The target was a nuclear transport factor 2 family protein from Actinomycetes.

Target sequence: MTVAEHTTGRFPAEAAVARYFAAIAGRDALAWAENFAADGRSEDPVGGEPVVGREALRAFQQGIFDAFPVMSLRPVTHYYGGHQAAVTWTGHVEADGRGADFDGVNTYEVGADGLIIRQKAFWDMAGVQQQLSQA

Starting nanobody, numbered sequentially along the chain: QVQLQESGGGLVQPGGSLRLSCAASGFTFSSKYMYWVRQAPEKGLEWVSTIGHDGSQKYYKESVKGRFTVSRDNAKNTLYLQMNSLKPEDAAQYYCATSHHVLMAFIGAYRGQGTQVTVSS

Modelled complex:
């Protein structure tokens, strides 16, 4: 076995984080959900009911894409520690002549297989809902 | 099937109070974020308030903060909105709503038929 076969990215969680944001940029809910473990979970925002399992995750993300013709989530600063990551981001959504700009932090726990076990998002839901109400 | 029915609207004078109720069925009420939204004549839907599944997270549109209180009774599958110090600009058809994601509070949400709140002297 060559060094190239064992030459991974700098951190185990790095590829999963990259796939997470790329799937959103591509509006690909299936790819987004398949980046999670079979029983993986998303808490978005933290404090609500988590979404668990790939089919629920796919449907949930597809619902967001259907509701917001314009959606972007841009990672800003990445922090890695082993199989975990924290990533700050900026976001923008638009629908029906309404829009919101916001920012937050995502955390990730990634399994040995490189798939997300748990993802959490911290952001100001009330602030976003206020912006969307001001069309 | 998701079913939501709002009640408690009516005619009040400025400064008055109303308590809206929303009876929910056809889904696991205690597992969902619930929302109040409203629509005035010839205007789009406007977000008013959000409450988390156990009632511990409560959020309000800035213009109603301090005047309106959202609450829920998960044993009765009922959502409430206590509206105090009502103003003419609060007059609207009020709806309770639920959705798959908090960002979708008034876009793509299930809503009831609504209840009318009229504020006039």
């Amino acid at each position: 076995m060559t060094v190239a076969e064992h030459t991974t990215g700098r951190f185990p969680a790095e590829a999963a984080v990259a796939r997470y944001f790329a799937a959103i940029a591509g509006r690909d809910a299936l790819a987004w959900a398949e980046n999670f473990a079979a029983d993986g979970r998303s808490e978005d925002p933290v404090g609500g009911e988590p979404v668990v399992g790939r089919e629920a995750l796919r449907a949930f993300q597809q619902g967001i894409f259907d509701a917001f013709p314009v959606m972007s989530l841009r990672p800003v600063t990445h922090y890695y520690g082993g199989h975990q990551a924290a990533v700050t981001w900026t976001g923008h959504v638009e629908a029906d002549g309404r829009g919101a700009d916001f920012d937050g932090v995502n955390t990730y726990e990634v399994g040995a297989d490189g798939l997300i076990i748990r993802q959490k998002a911290f952001w100001d839901m009330a602030g976003v809902q206020q912006q969307l109400s001001q069309a | 099937q998701v079913q939501l029915q709002e009640s408690g609207g009516g005619l009040v004078q400025p400064g008055g109070s109303l308590r809206l109720s929303c009876a929910a069925s056809g889904f696991t009420f205690s597992s969902k974020y619930m929302y109040w939204v409203r629509q005035a004549p010839e205007k789009g839907l406007e977000w008013v308030s959000t409450i988390g599944h156990d009632g511990s997270q409560k959020y309000y549109k800035e213009s109603v903060k301090g005047r309106f209180t959202v609450s829920r009774d998960n044993a009765k599958n009922t959502l409430y909105l206590q509206m105090n110090s009502l103003k003419p600009e609060d007059a609207a058809q009020y709806y309770c709503a639920t959705s798959h994601h908090v960002l979708m509070a008034f876009i793509g949400a299930y809503r009831g038929q609504g209840t009318q709140v009229t504020v006039s002297s």

All structures and outcomes described here were predicted by a model rather than measured, and real binding may differ.

## Step 1: Gln57 to glutamate

With glutamate in place of Gln57, the nanobody was predicted to bind less favorably than the starting design, which served as the first template (the best design so far). The mutation added a negative charge to CDR2, but neither sequence could be placed reliably on the target, so no contact explained the loss.

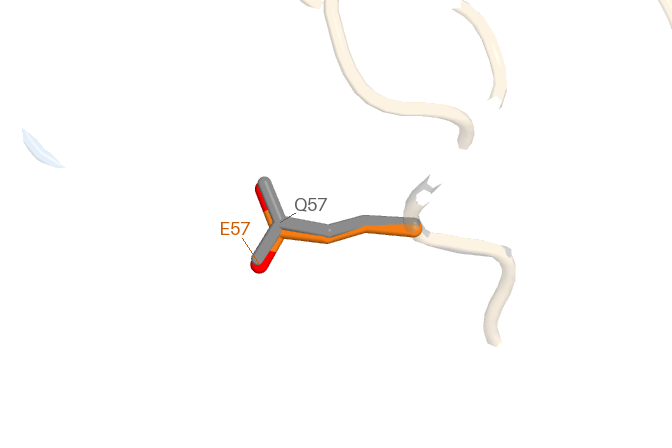
Glutamate (orange) in place of Gln57 (gray), with the old binder laid onto the new pose and no target residue (blue in other close-ups) near enough to be drawn. Dashes in these pictures mark polar contacts in a single prediction; the description keeps to bonds found in a majority of the models.

## Step 2: Leu103 to valine

The predicted effect of valine in place of Leu103 was negative. This CDR3 side chain stayed hydrophobic but became shorter and branched closer to the backbone. The binding pose remained uncertain, and leucine was kept.

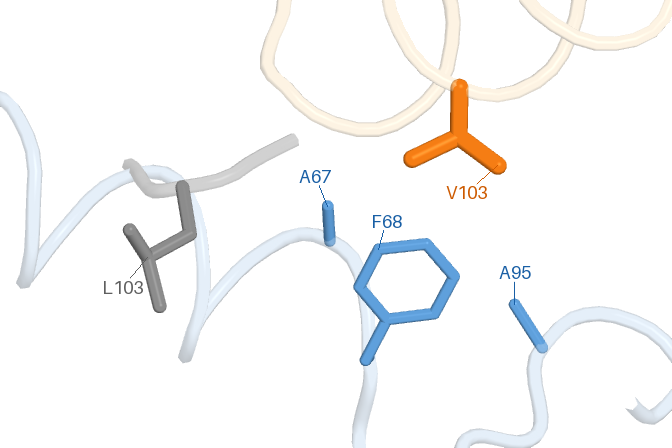
Valine in place of Leu103, with the old binder laid onto the new pose near target Ala67, Phe68 and Ala95.

## Step 3: Leu103 to asparagine

The binder with asparagine in place of Leu103 was expected to bind less avidly than the template. Asparagine is close to leucine in size but polar, so the position may have needed hydrophobic character, although there was no dependable pose to confirm this.

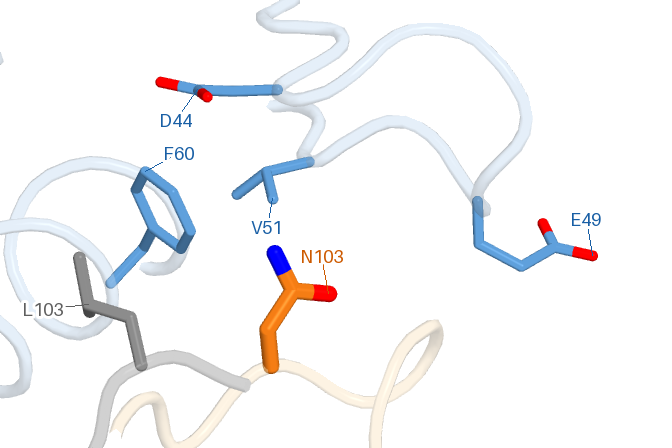
Asparagine in place of Leu103, with the old binder laid onto the new pose near target Asp44, Glu49, Val51 and Phe60.

## Step 4: Tyr35 to arginine

With arginine in place of Tyr35, predicted affinity decreased. An aromatic ring in CDR1 gave way to a flexible, positively charged side chain. With the complex still poorly defined, the cause could not be traced.

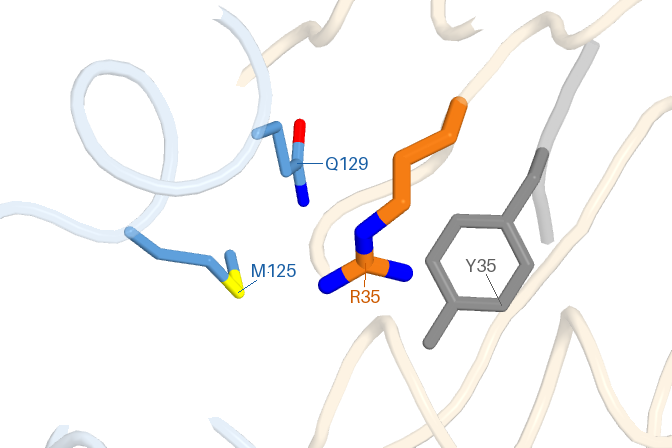
Arginine in place of Tyr35, shown with target Met125 and Gln129.

## Step 5: Met104 to histidine

In simulations, the variant with histidine in place of Met104 was predicted to bind less favorably than the template. A polar ring replaced a pliable, nonpolar chain in CDR3, but neither model was certain enough to show what either residue touched.

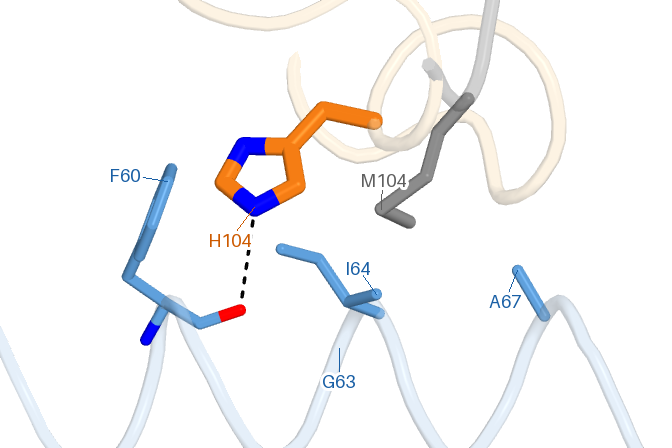
Histidine in place of Met104, shown with target Phe60, Gly63, Ile64 and Ala67.

## Step 6: Ser31 to histidine

The computed effect of histidine in place of Ser31 was about neutral. CDR1 appeared to tolerate the larger residue, though the pose remained unsettled. The template was left unchanged.

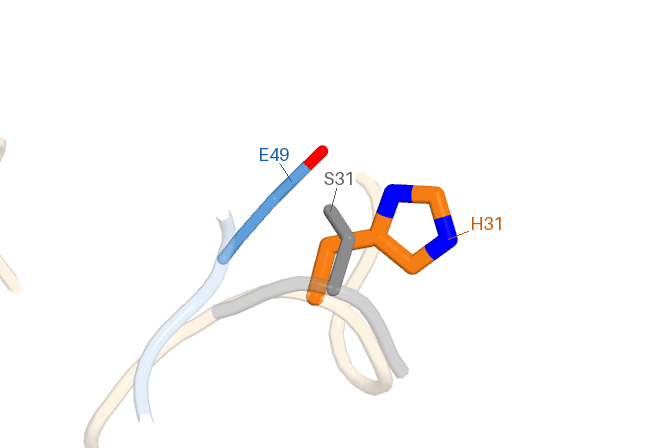
Histidine in place of Ser31, shown with target Glu49.

## Step 7: Leu103 to isoleucine

With isoleucine in place of Leu103, the binder was expected to hold the target less avidly. Again there were no trustworthy contacts to compare. Since valine, asparagine and now an isomer of leucine had all fallen short, the position probably depended on leucine's shape as well as its hydrophobicity.

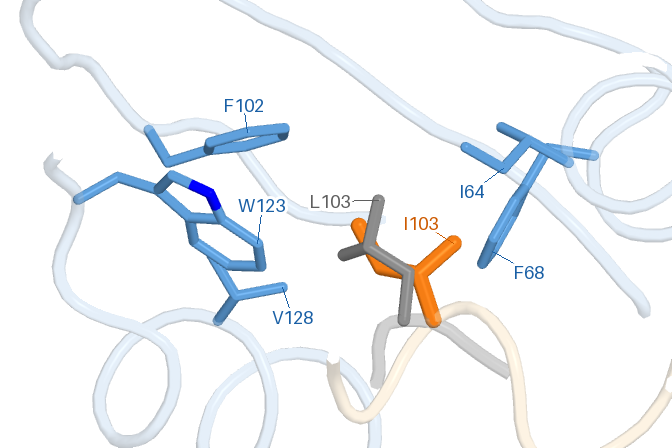
Isoleucine in place of Leu103, shown with target Ile64, Phe68, Phe102, Trp123 and Val128.

## Step 8: Gly108 to lysine

Lysine in place of Gly108 increased predicted affinity relative to the template. For the first time the nanobody took up a well-defined pose, in which the new CDR3 side chain rested against Ala67 in a target helix.

The hydrocarbon portion of lysine can cover a small nonpolar residue such as alanine. Replacing glycine also restricts the backbone, which may have steadied the loop. This variant became the template.

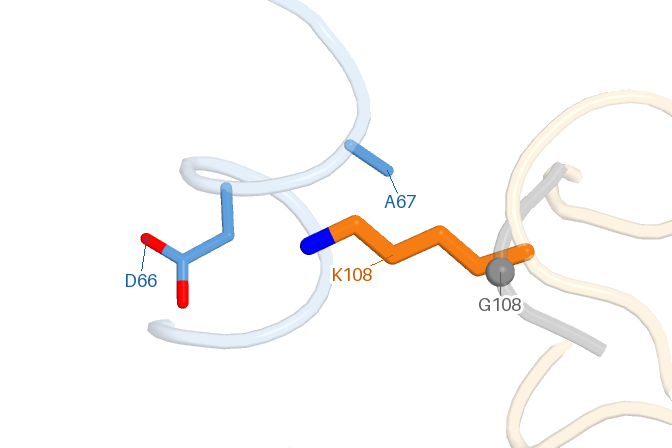
Lysine in place of Gly108, shown with target Asp66 and Ala67.

## Step 9: Thr50 to tyrosine

The variant with tyrosine in place of Thr50 was modelled as binding far less favorably than the new template. Thr50, in CDR2, had lain against target Met125 and formed a hydrogen bond with target Gln129. With tyrosine, the model no longer found a reliable pose, suggesting that the ring was too large for the space.

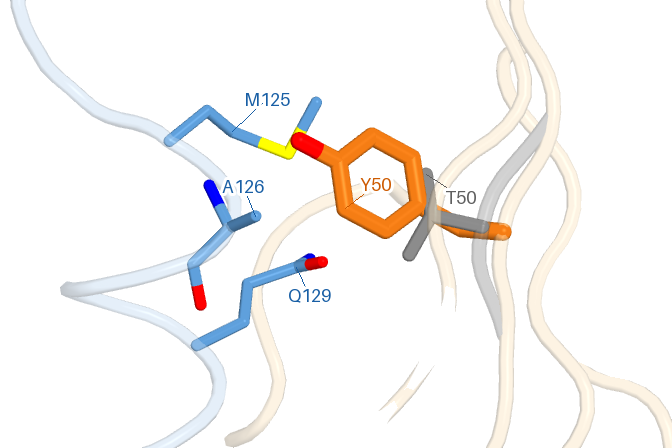
Tyrosine in place of Thr50, with the variant laid onto the template's pose near target Met125, Ala126 and Gln129.

## Step 10: Gly52 to asparagine

The predicted effect of asparagine in place of Gly52 was strongly positive. The glycine, in CDR2, had made no consistent contact, whereas asparagine packed against Gly47 in a target loop and hydrogen-bonded to its backbone. Glycine leaves the main chain accessible, so this target residue probably made a good partner for a short amide.

The gain came even though binder Trp47 and Thr50 lost their hydrogen bonds to target Gln129, and binder Gln57 lost its contact with target Gly47. The template now carried Asn52 and Lys108.

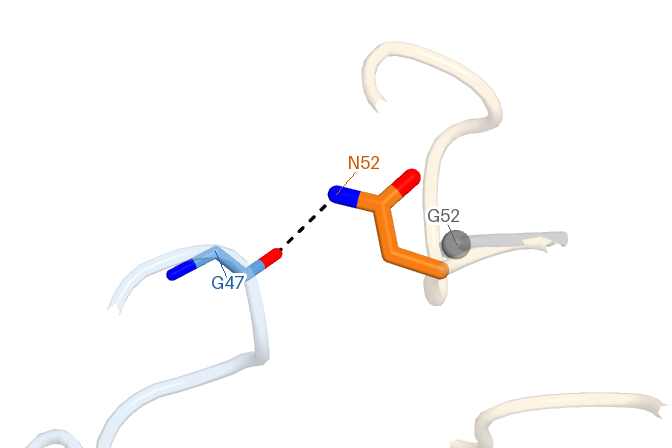
Asparagine in place of Gly52, shown with target Gly47.

## Step 11: Phe106 to asparagine

The binder with asparagine in place of Phe106 was expected to bind less avidly than the template. The CDR3 ring had packed against target Arg98, Leu132 and Ser133. Asn106 formed hydrogen bonds with these same residues but kept only the packing on Leu132, and binder Ile107 lost contact with target Ala67.

Binder Trp47 and Thr50 also regained their bonds to target Gln129. The added hydrogen bonds apparently could not replace a broad nonpolar surface, perhaps because polar groups must shed water to form them.

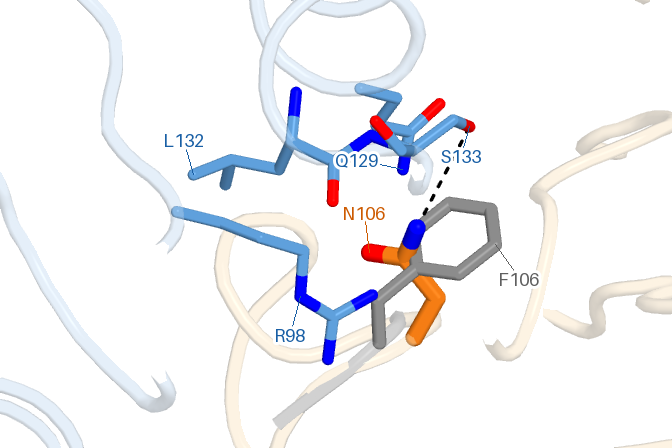
Asparagine in place of Phe106, shown with target Arg98, Gln129, Leu132 and Ser133.

## Step 12: Asn52 to tyrosine

With tyrosine in place of Asn52, predicted affinity fell sharply. The ring lay against target Gly47 and Gly48, but the hydrogen bond to the Gly47 backbone disappeared, as did the one from neighboring binder His53. New contacts by binder Leu45, Trp47 and Leu103 did not compensate. Taken with step 10, this suggested that the target loop favored a compact hydrogen-bonding partner over simple bulk.

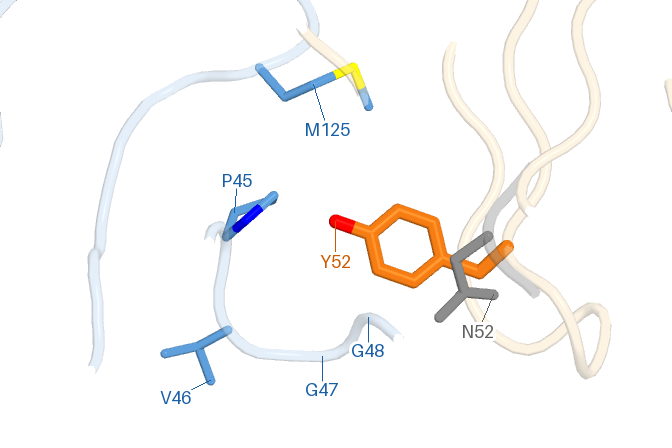
Tyrosine in place of Asn52, shown with target Pro45, Val46, Gly47, Gly48 and Met125.

## Step 13: Ile107 to alanine

In simulations, the variant with alanine in place of Ile107 was predicted to bind less favorably. Isoleucine had reached from CDR3 to target Ala67, Phe68, Ala95 and Arg98. Alanine gave up this largely nonpolar patch, offering only a backbone hydrogen bond to target Asp96. Binder His53, His101 and Val102 also lost hydrogen bonds to the target, so the larger side chain may have helped to seat both CDR2 and CDR3.

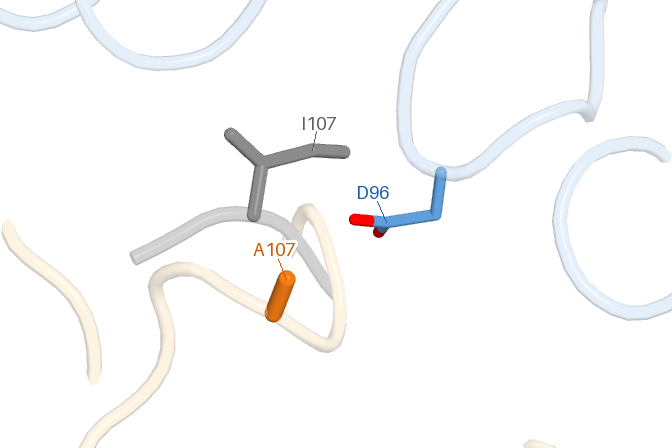
Alanine in place of Ile107, with the old binder laid onto the new pose near target Asp96.

## Step 14: Met104 to glutamine

The computed effect of glutamine in place of Met104 was strongly negative. Methionine had packed against target Ala67 and Phe68. Glutamine kept the Ala67 contact and bonded to the backbone of target Gly63, but no longer engaged Phe68. Nearby, binder Val102, Phe106 and Ile107 also gave up contacts, although others formed around target Gln129. As methionine and glutamine are similar in length, the likely problem was a polar amide on a hydrophobic surface.

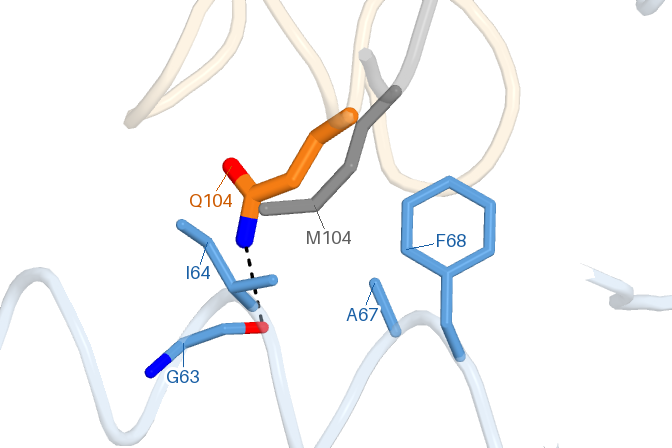
Glutamine in place of Met104, shown with target Gly63, Ile64, Ala67 and Phe68.

## Step 15: Ile107 to leucine

With leucine in place of Ile107, the nanobody was expected to bind less avidly. Leucine retained target Arg98 and reached Leu132, but left Ala67, Phe68 and Ala95. Binder His101 lost its bond to the backbone of target Asp44, and a new salt bridge between binder Lys108 and target Asp96 did not make up the difference. Alanine had vacated the same patch, which suggested that both the size and the branching of isoleucine mattered.

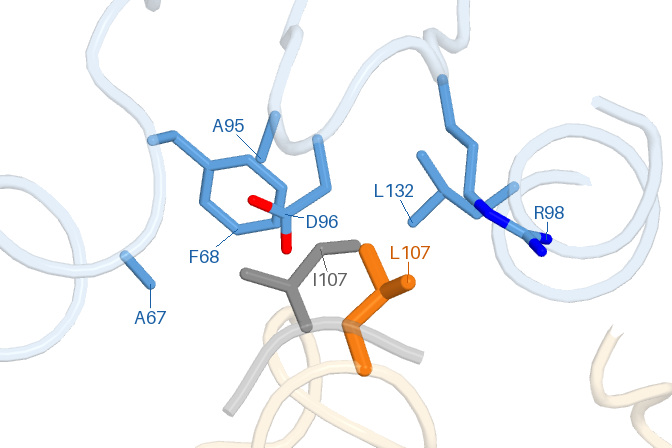
Leucine in place of Ile107, shown with target Ala67, Phe68, Ala95, Asp96, Arg98 and Leu132.

## Step 16: Thr50 to serine

Serine in place of Thr50 decreased predicted affinity. Both residues touched target Met125, so the local contacts did not explain the result. Farther away, binder His53 lost its bond to target Gly47 and binder Ile107 left target Ala67, hinting that removing a methyl group had shifted the pose. Threonine thus outranked both a smaller and a much larger residue.

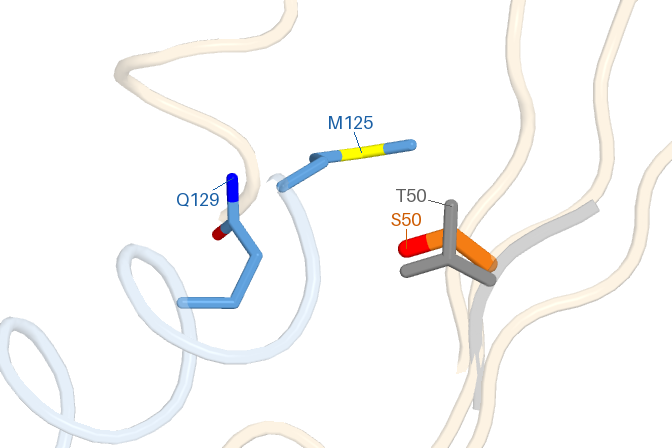
Serine in place of Thr50, shown with target Met125 and Gln129.

## Step 17: Val102 to leucine

The variant with leucine in place of Val102 was modelled as binding far less favorably than the template. Both CDR3 side chains sat against target Pro45, Trp123 and Met125, but leucine lacked valine's backbone hydrogen bond to target Gln129. Binder His101 also lost its bond to target Asp44, and binder Ile107 withdrew from target Ala67 and Phe68. Despite some new contacts elsewhere, the longer side chain probably displaced the loop from a close fit.

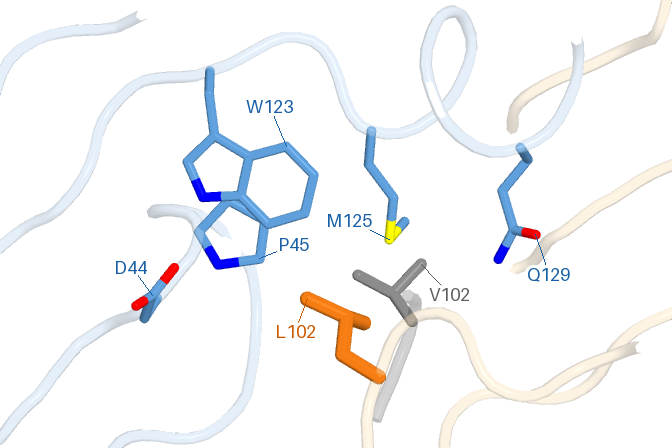
Leucine in place of Val102, shown with target Asp44, Pro45, Trp123, Met125 and Gln129.

## Step 18: Ala105 to isoleucine

The predicted effect of isoleucine in place of Ala105 was positive. Alanine had only grazed target Gln129, whereas isoleucine packed against it, plausibly filling spare room between CDR3 and the target helix.

Binder Trp47 and Thr50 recovered their hydrogen bonds to Gln129, and Trp47 also met target Gln130. Those contacts had appeared in poorer variants too, so they were not by themselves a sign of improvement. The mutation was kept.

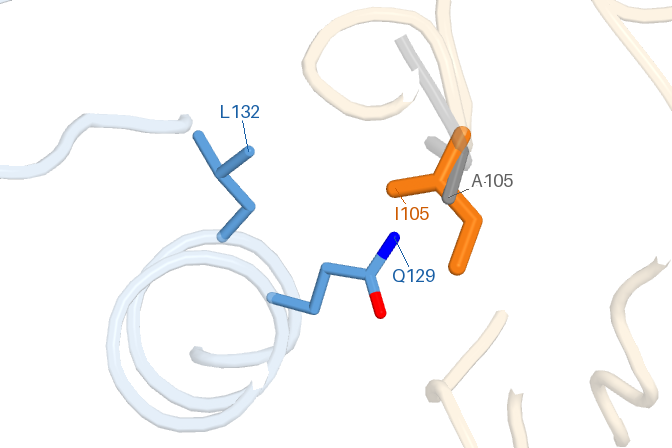
Isoleucine in place of Ala105, shown with target Gln129 and Leu132.

## The resulting design and the target's preferences

The best design of the series combined Asn52, Ile105 and Lys108. It had a confidently modelled interface and was predicted to bind far better than the starting nanobody.

Final sequence: QVQLQESGGGLVQPGGSLRLSCAASGFTFSSKYMYWVRQAPEKGLEWVSTINHDGSQKYYKESVKGRFTVSRDNAKNTLYLQMNSLKPEDAAQYYCATSHHVLMIFIKAYRGQGTQVTVSS

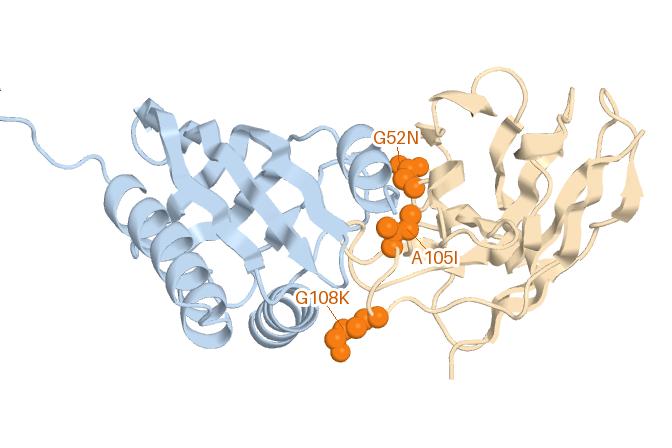
The whole final complex, with the target pale blue, the binder pale orange and the side chains that differ from the start as orange spheres.

The predictions favored a closely fitted, largely hydrophobic CDR3. In the final model, binder Val102 lay against target Pro45, Trp123 and Met125; Leu103 against target Phe68, Val93 and Trp123; and Met104 along the target helix at Gly63, Ile64 and Ala67. Binder Ile105 met target Gln129, the ring of Phe106 covered target Arg98, Leu132 and Ser133, and Ile107 fitted target Ala67, Phe68 and Ala95. Flanking this stretch, His101, which was never varied, bonded to the backbone of target Asp44, and the long chain of Lys108 rested on target Asp66 and Ala67.

In CDR2, the predictions favored compact polar residues: asparagine at position 52, bonding alongside His53 to the backbone of target Gly47, and threonine at position 50 beside target Met125 and Gln129. Binder Tyr33, Tyr59 and the framework residues Leu45 and Trp47 completed the interface but were not tested.

The models disfavored tyrosine at binder positions 50 and 52, polar replacements at 103, 104 and 106, and trimming at 50 and 107. Even exchanges among valine, leucine and isoleucine were costly at 102, 103 and 107. Added size helped predicted binding where the template had a glycine or alanine, whereas new hydrogen bonds did not repay the loss of well-fitted nonpolar packing.